Researcher: The surface this nanobody covers is a stretch of strands, rich in charged side chains, on an intracellular proteinase inhibitor BsuPI domain-containing protein from Halapricum.

The target, possibly one domain of that protein, is: MATRRSRDMTLDCTLSVEQADGELSITLTATNTGSEPVELTFSDGQTIEAVAEHGSQEIWRYSEGRMFTQALRTERLAPDERLVESVTWSQPPAGGYDVRAWLCANGVDCGATAAVSP

The starting nanobody is: DVQLVESGGGLVHPGGSLRLSCAASGRTSSIRTMGWFRQAPGKDREFVAAIRLSSGSTYYADSVQGRFTISRDNDKNSVYLQMNSLKPEDTAVYYCAARDYTSLSFPEGQFLYWGRGTQVTVSS

Modelled complex:
């Protein structure tokens, strides 16, 4: 289990990856560390994106082949509140990968990376 | 520890209404989301509705959108599920569940605390 951090001034974003039952569960946690509410706007039903890379080559992307609702959503994250979202990579090939994940919120830079070896 | 107690289940005819209640007690200050799941005989447990306790934002499964309404009473650490226009397909054991963080998805594995369930039966 590996965790990397990426931080803007008000969001602390961490990534965890759990392996079970032939799947990787990729969880992004965004914590509002500021004193004011953070407003998150999503252009569609996709809350996070995740990719897996071997070297510099993307070999898996969560959104590939998926359909999302086409509705604008606004969510407000209070001070100290955490937003936790998970996606699954089913039956990943054995090997070493860097997994990157990020919030799909407009105008927000909140993501992290983790090294995994399924 | 957190305890969740459901009430309000029963037998109704199709088209009828029921209101479920869930009271939380114990170490409730960490709870951020409360909601309802249901399980029909022979089926997997499925998400029904959830509410964020900080903001009051509500979320619904597609199958109940427009018919069910979740609400909260933070002073009583309680949530309610008003179920209108009930159909035989709504027959299930309804479980109250809670978790200590916010998410815009509701897989049952993210909910740490569960009630014992209350039976809802919709039959003519």
């Amino acid at each position: 289990m590996a965790t990397r951090r990426s931080r803007d001034m008000t969001l602390d974003c961490t990534l965890s990856v759990e392996q079970a039952d032939g799947e990787l569960s990729i969880t992004l946690t965004a914590t509002n560390t500021g004193s004011e509410p953070v407003e998150l706007t999503f252009s569609d039903g996709q809350t996070i994106e995740a990719v897996a890379e071997h070297g510099s080559q993307e070999i898996w992307r969560y959104s590939e082949g998926r359909m999302f609702t086409q509705a604008l959503r606004t969510e407000r994250l209070a001070p100290d509140e955490r937003l936790v979202e998970s996606v699954t990579w089913s039956q990943p090939p054995a090997g070493g990968y860097d997994v990157r994940a990020w919030l799909c919120a407009n105008g927000v830079d909140c993501g992290a990376t983790a090294a995994v070896s399924p | 520890d957190v305890q969740l107690v459901e009430s309000g289940g029963g037998l109704v005819h199709p088209g009828g209404s029921l209101r479920l209640s869930c009271a939380a007690s114990g170490r409730t200050s960490s709870i951020r989301t409360m909601g309802w799941f249901r399980q029909a005989p022979g089926k997997d447990r499925e998400f029904v509705a959830a509410i964020r306790l900080s903001s009051g934002s509500t979320y619904y499964a597609d199958s109940v959108q427009g018919r069910f309404t979740i609400s909260r009473d933070n002073d009583k650490n309680s949530v309610y599920l008003q179920m209108n226009s009930l159909k035989p397909e709504d027959t299930a054991v309804y479980y109250c569940a809670a978790r200590d963080y916010t998410s815009l998805s509701f897989p049952e594995g993210q909910f740490l605390y569960w009630g014992r369930g209350t039976q809802v039966t919709v039959s003519s």

How do they meet?

Modeller: Through CDR2 and CDR3, with residues numbered sequentially along each chain. In CDR2, R52, S54 and Y59 make polar contacts around the target's E75 and E81. In CDR3, D100 to L104 run alongside the target's E81 to E85, pairing backbone to backbone. All structures and effects on binding here come from computation, not measurement.

Researcher: Each step starts from the best design so far and is compared with it. What does T102V in CDR3 do?

Modeller: Predicted affinity increases, and the change is kept. Threonine hydrogen-bonds to the target's E81 and rests against L83. Valine gives up that bond but touches both L77 and L83, while preserving the backbone pairing with R82 and V84. A methyl probably suits those leucines better than a hydroxyl does. The binder's R32 also gains a salt bridge to E81.

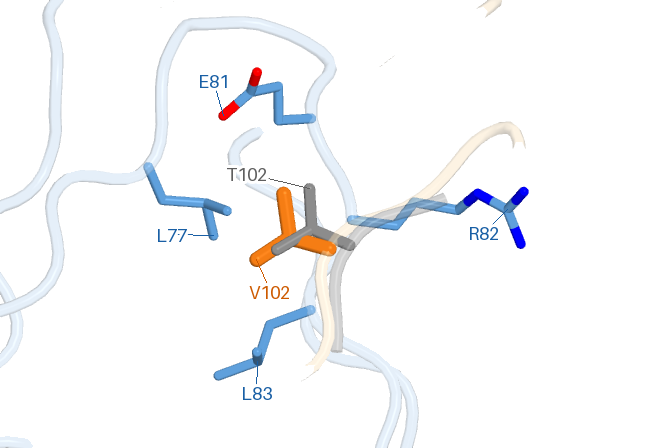
T102V is shown beside the target's L77, E81, R82 and L83, with the old side chain gray, the new one orange and target residues blue. Throughout, dashed lines are the polar contacts of just the one model drawn; the text follows the consensus of the predictions, so the two can differ.

Researcher: And S54A, in CDR2?

Modeller: Computed binding is about the same, so serine stays. Its hydroxyl hydrogen-bonds to the target's E81, whereas alanine only grazes that residue. The bond apparently adds little.

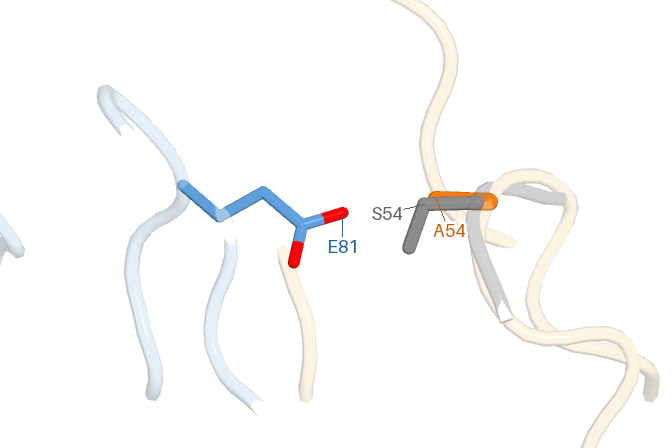
S54A is shown with the target's E81.

Researcher: What about Y101E in CDR3?

Modeller: It is predicted to bind far worse and is dropped. Tyrosine lies against the target's R82 and V84. With glutamate, the model cannot place the binder reliably, so there are no new contacts to interpret. Losing the ring's broad surface is a plausible cause.

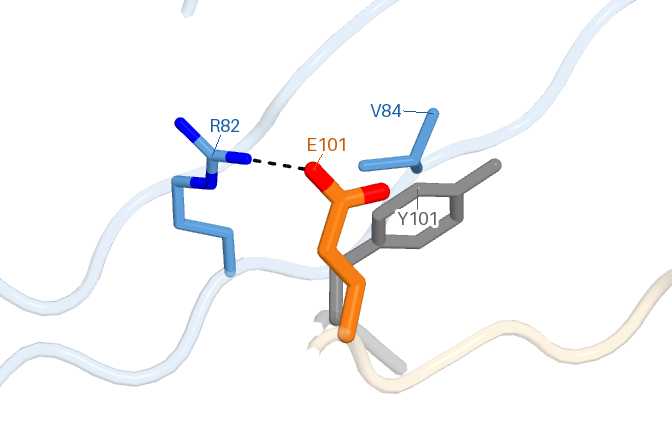
Y101E is shown with the target's R82 and V84.

Researcher: How does R52N in CDR2 fare?

Modeller: Computed binding goes up sharply, and asparagine is carried forward. Arginine forms salt bridges with the target's E75 and E81 and bonds to the backbone of R76. Asparagine just hydrogen-bonds to E75 and nestles against it, but its neighbours join in: the binder's S55 and S57 bond to E75, and the S54 backbone bonds to R76. The binder's L104 loses touch with E75. The shorter side chain seems to let the loop settle around that glutamate, outweighing the lost salt bridges.

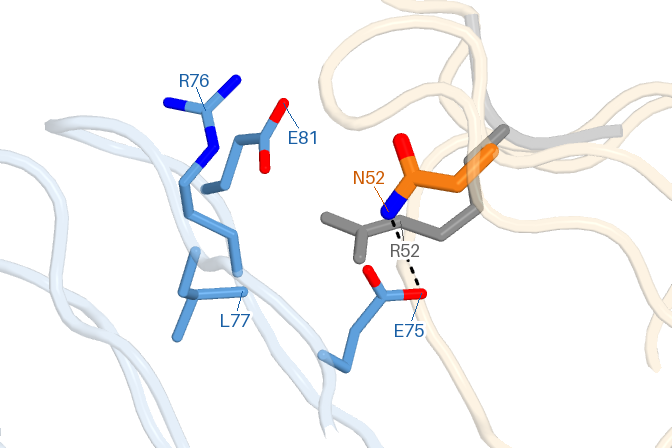
R52N is shown with the target's E75, R76, L77 and E81.

Researcher: Suppose S57Y in CDR2 comes together with L104F in CDR3.

Modeller: The pair is predicted to boost binding, and both are kept. At 57, a hydrogen bond to the target's E75 gives way to a ring lying on T74 and E75. At 104, leucine already touches the target's F42, T47 and R73; phenylalanine adds T74, E75, L83 and E85 and retains the backbone bond to E85. The binder's S54 loses its backbone bond to R76. Wider coverage probably explains the gain, though neither change can take the credit alone.

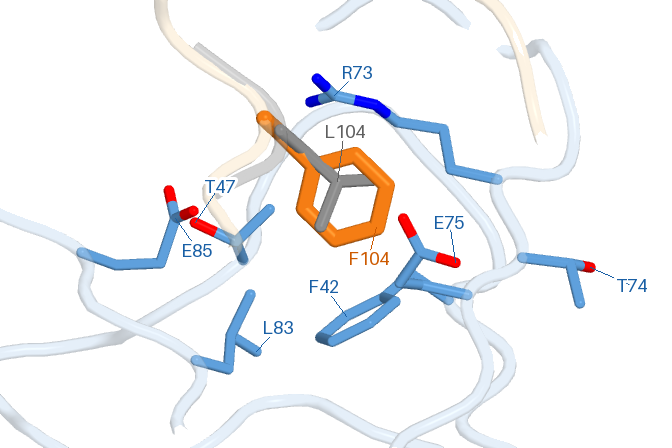
L104F is shown with the target's F42, T47, R73, T74, E75, L83 and E85.

Researcher: What happens with R32Y in CDR1 plus S54G?

Modeller: Predicted affinity decreases steeply, and both are discarded. Tyrosine still touches the target's E81 but cannot form arginine's salt bridge, while glycine loses serine's hydrogen bond to the same residue. Since alanine is tolerated at 54, the lost charge pair or glycine's extra flexibility may matter more than the hydroxyl. This step cannot separate them.

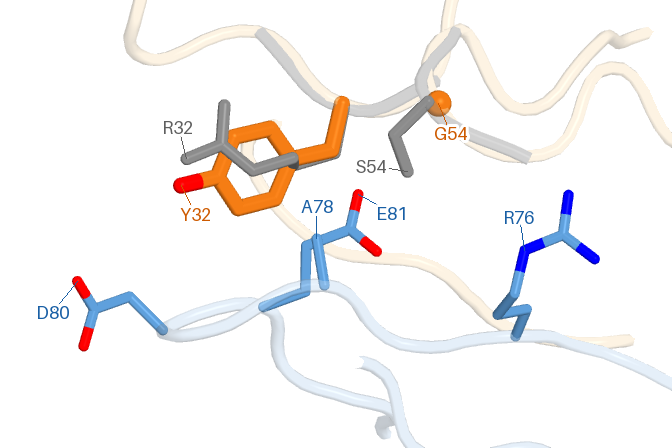
R32Y and S54G are shown with the target's R76, A78, D80 and E81.

Researcher: And S103T in CDR3?

Modeller: That is a much poorer predicted binder, so serine remains. Both residues hydrogen-bond to the target's V84 backbone and to E85, so the contacts do not explain the drop. Threonine's extra methyl might be awkward so close to the target strand.

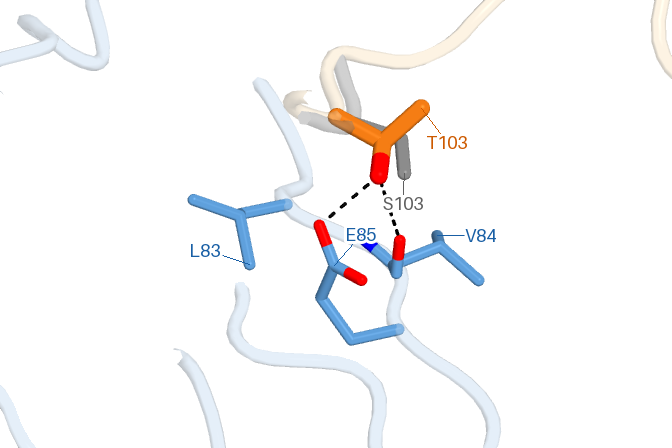
S103T is shown with the target's L83, V84 and E85.

Researcher: What does Y101F give?

Modeller: Predicted affinity is essentially unchanged, and tyrosine is retained. Phenylalanine covers the target's R82 and V84 just as tyrosine does. That suggests the ring does the work and the hydroxyl is dispensable.

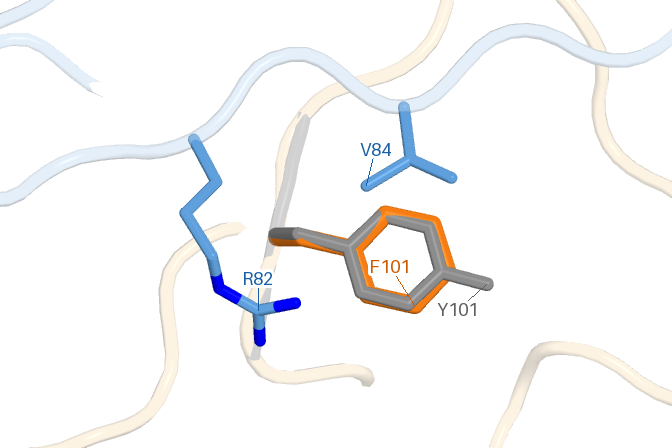
Y101F is shown with the target's R82 and V84.

Researcher: How about Y57D and F104D together?

Modeller: They are predicted to diminish binding greatly, and neither is adopted. The original rings cover the target's T74 and E75, with F104 extending to F42, L83 and their neighbours. With two aspartates, no trustworthy arrangement of the complex emerges. Removing both rings and adding negative charge near the target's E75 and E85 could each contribute.

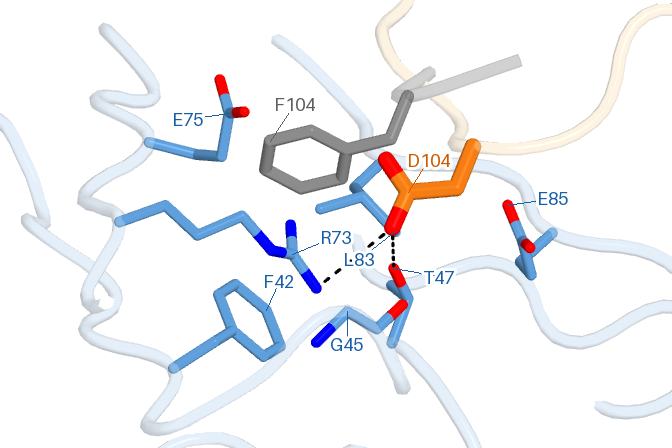
F104D is shown with the target's F42, G45, T47, R73, E75, L83 and E85.

Researcher: What is the effect of Y59I in CDR2?

Modeller: Computed binding goes down a long way, so the change is rejected. Tyrosine hydrogen-bonds to the target's E75, while isoleucine makes no lasting contact. The binder's Y57 also comes off T74 and E75, and V102 off L77, although S105 gains a bond to E85. Y59 may therefore both hold the glutamate and support the neighbouring ring.

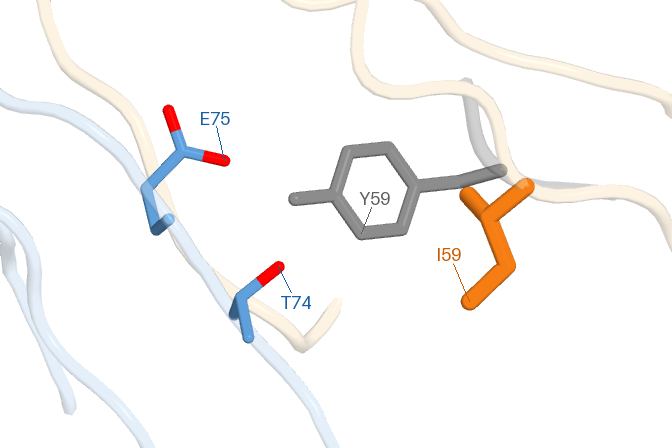
Y59I is shown with the target's T74 and E75.

Researcher: And F104R?

Modeller: The design is predicted to bind much worse, and phenylalanine stays. Arginine still touches the target's F42, T47 and E75, and it adds contact with G45 and hydrogen bonds to T47 and the D44 backbone. But it abandons the ring's packing against R73, T74, L83 and E85. The binder's N52, S55 and V102 each lose a contact with E75, while S105 gains bonds to E85. Even among acidic residues, this spot seems to prefer a hydrophobic group to a positive charge.

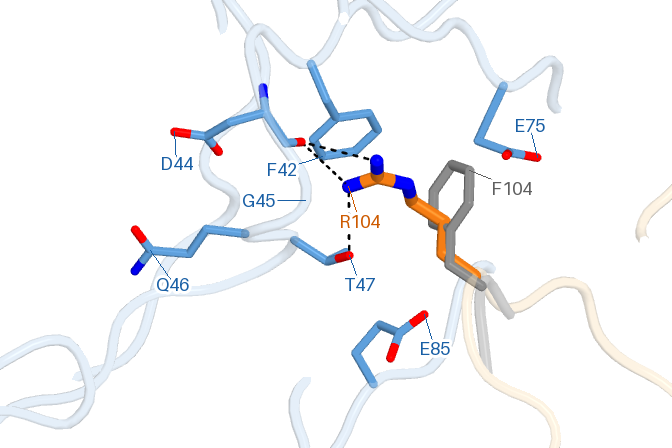
F104R is shown with the target's F42, D44, G45, Q46, T47, E75 and E85.

Researcher: What comes of S103N?

Modeller: Predicted affinity decreases greatly, and the change is set aside. Asparagine keeps serine's hydrogen bonds to the target's V84 backbone and E85, and presses against both residues. Next door, the binder's F104 loses its packing on T47 and E85 and its backbone bond to E85. Taken with the threonine result, this suggests there is little room for anything larger than serine.

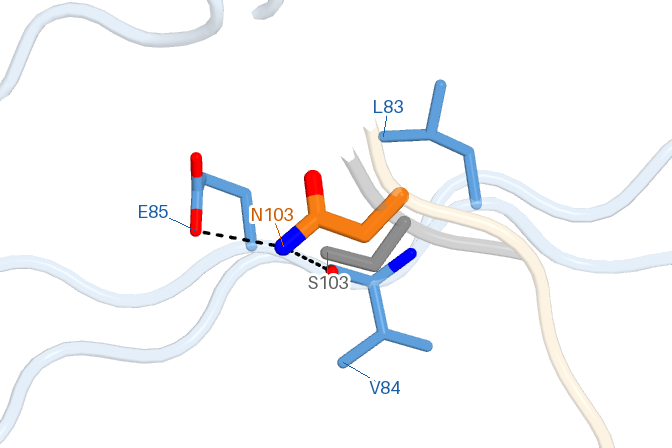
S103N is shown with the target's L83, V84 and E85.

Researcher: How do D100I and S105Y do, both in CDR3?

Modeller: Together they make a poorer predicted binder and are not kept. Aspartate has a salt bridge and a backbone hydrogen bond to the target's R82, which isoleucine hardly reaches. At 105, serine and tyrosine alike only brush E85. Losing the hold on R82 is the likelier cause, though the two changes are not separated.

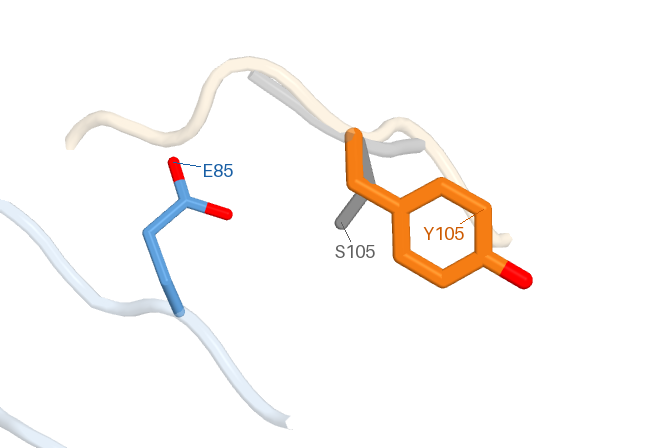
S105Y is shown with the target's E85.

Researcher: What does Y101E do now, in the best design so far?

Modeller: Again computed binding goes down sharply, and tyrosine stays. This time there are contacts to read: glutamate touches the target's R82 and V84 and forms a salt bridge with R82. However, the binder's D100 loses both its salt bridge and its backbone bond to that arginine, and F104 loses packing on E85, while S105 gains a bond there. The glutamate appears to take over its neighbour's charge pair at the cost of the ring.

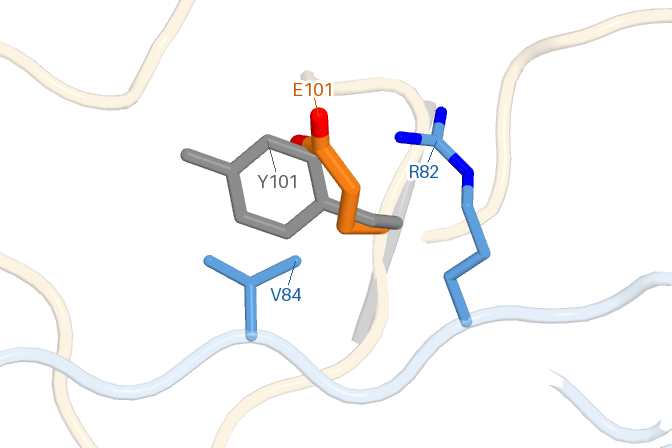
Y101E is shown with the target's R82 and V84.

Researcher: And Y59L?

Modeller: Leucine is predicted to diminish binding substantially, so it is dropped. Like isoleucine, it cannot replace tyrosine's hydrogen bond to the target's E75 and finds no stable contact. The binder's Y57 again leaves T74 and E75, and S54 loses its bond to E81. Hydrophobic bulk alone seems insufficient, though these changes do not distinguish the ring's role from the hydroxyl's.

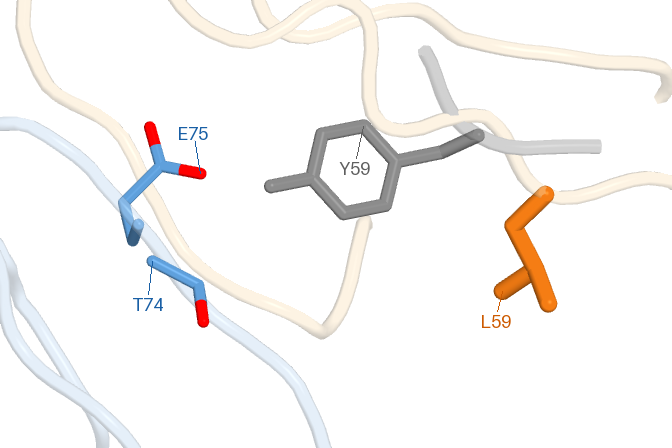
Y59L is shown with the target's T74 and E75.

Researcher: What about Y57D by itself?

Modeller: It is a far poorer predicted binder and is rejected. In place of a ring lying on the target's T74 and E75, aspartate brings a negative charge close to E75, where repulsion is likely. The binder's N52 also loses packing on E75, F104 its contact with T74, and D100 its backbone bond to R82. So this change is enough for a large predicted loss even without F104D.

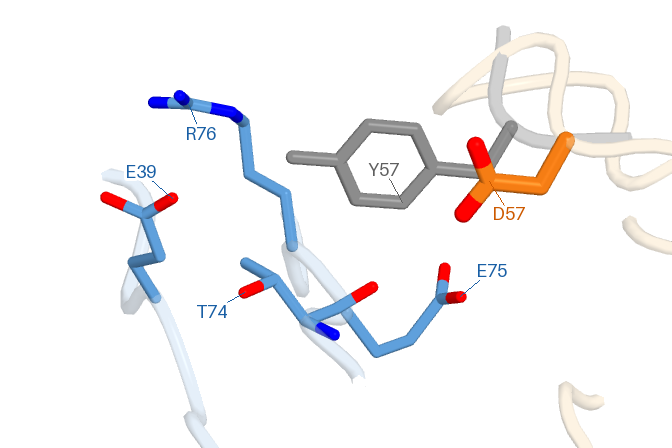
Y57D is shown with the target's E39, T74, E75 and R76.

Researcher: How does N52G turn out?

Modeller: Predicted affinity decreases, and asparagine stays. Glycine has no side chain to bond with or lean on the target's E75, and makes no consistent contact. Removing arginine's bulk is apparently only part of the benefit at 52; the amide seems useful in itself.

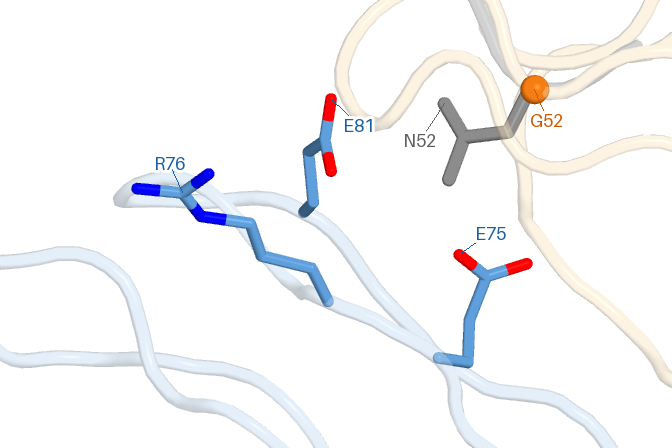
N52G is shown with the target's E75, R76 and E81.

Researcher: Which design is best overall?

Modeller: The one carrying R52N, S57Y, T102V and L104F. It is predicted to bind far better than the start, with a confidently modelled interface.

Its sequence is: DVQLVESGGGLVHPGGSLRLSCAASGRTSSIRTMGWFRQAPGKDREFVAAINLSSGYTYYADSVQGRFTISRDNDKNSVYLQMNSLKPEDTAVYYCAARDYVSFSFPEGQFLYWGRGTQVTVSS

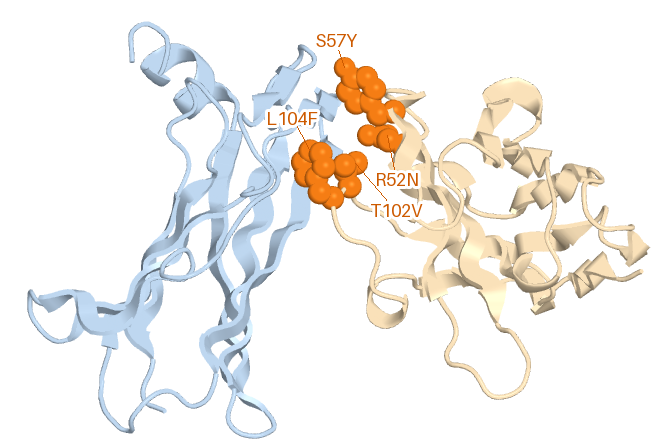
The whole final complex is shown with the target pale blue, the binder pale orange and the side chains that differ from the start as orange spheres.

Researcher: So what does this target want from a binder?

Modeller: The predictions favor surrounding the target's E75 with neutral hydrogen-bonding groups, here the binder's N52, S55 and Y59, with the Y57 ring alongside. Along the target's R82 to E85 strand, they favor backbone pairing with aspartate at 100 for R82, an aromatic ring at 101, valine at 102 near L77, and a small serine at 103. Phenylalanine at 104 spans the patch from F42 to L83. R32 pairing with E81 looks worth keeping, although its contribution is not isolated, and 54 tolerates alanine.

They disfavor acidic replacements for the rings at 57 and 101, arginine at 52 or 104, glycine at 52, aliphatic side chains at 59 and extra bulk at 103. Although this surface is highly charged, close fit appears to count for more than additional salt bridges.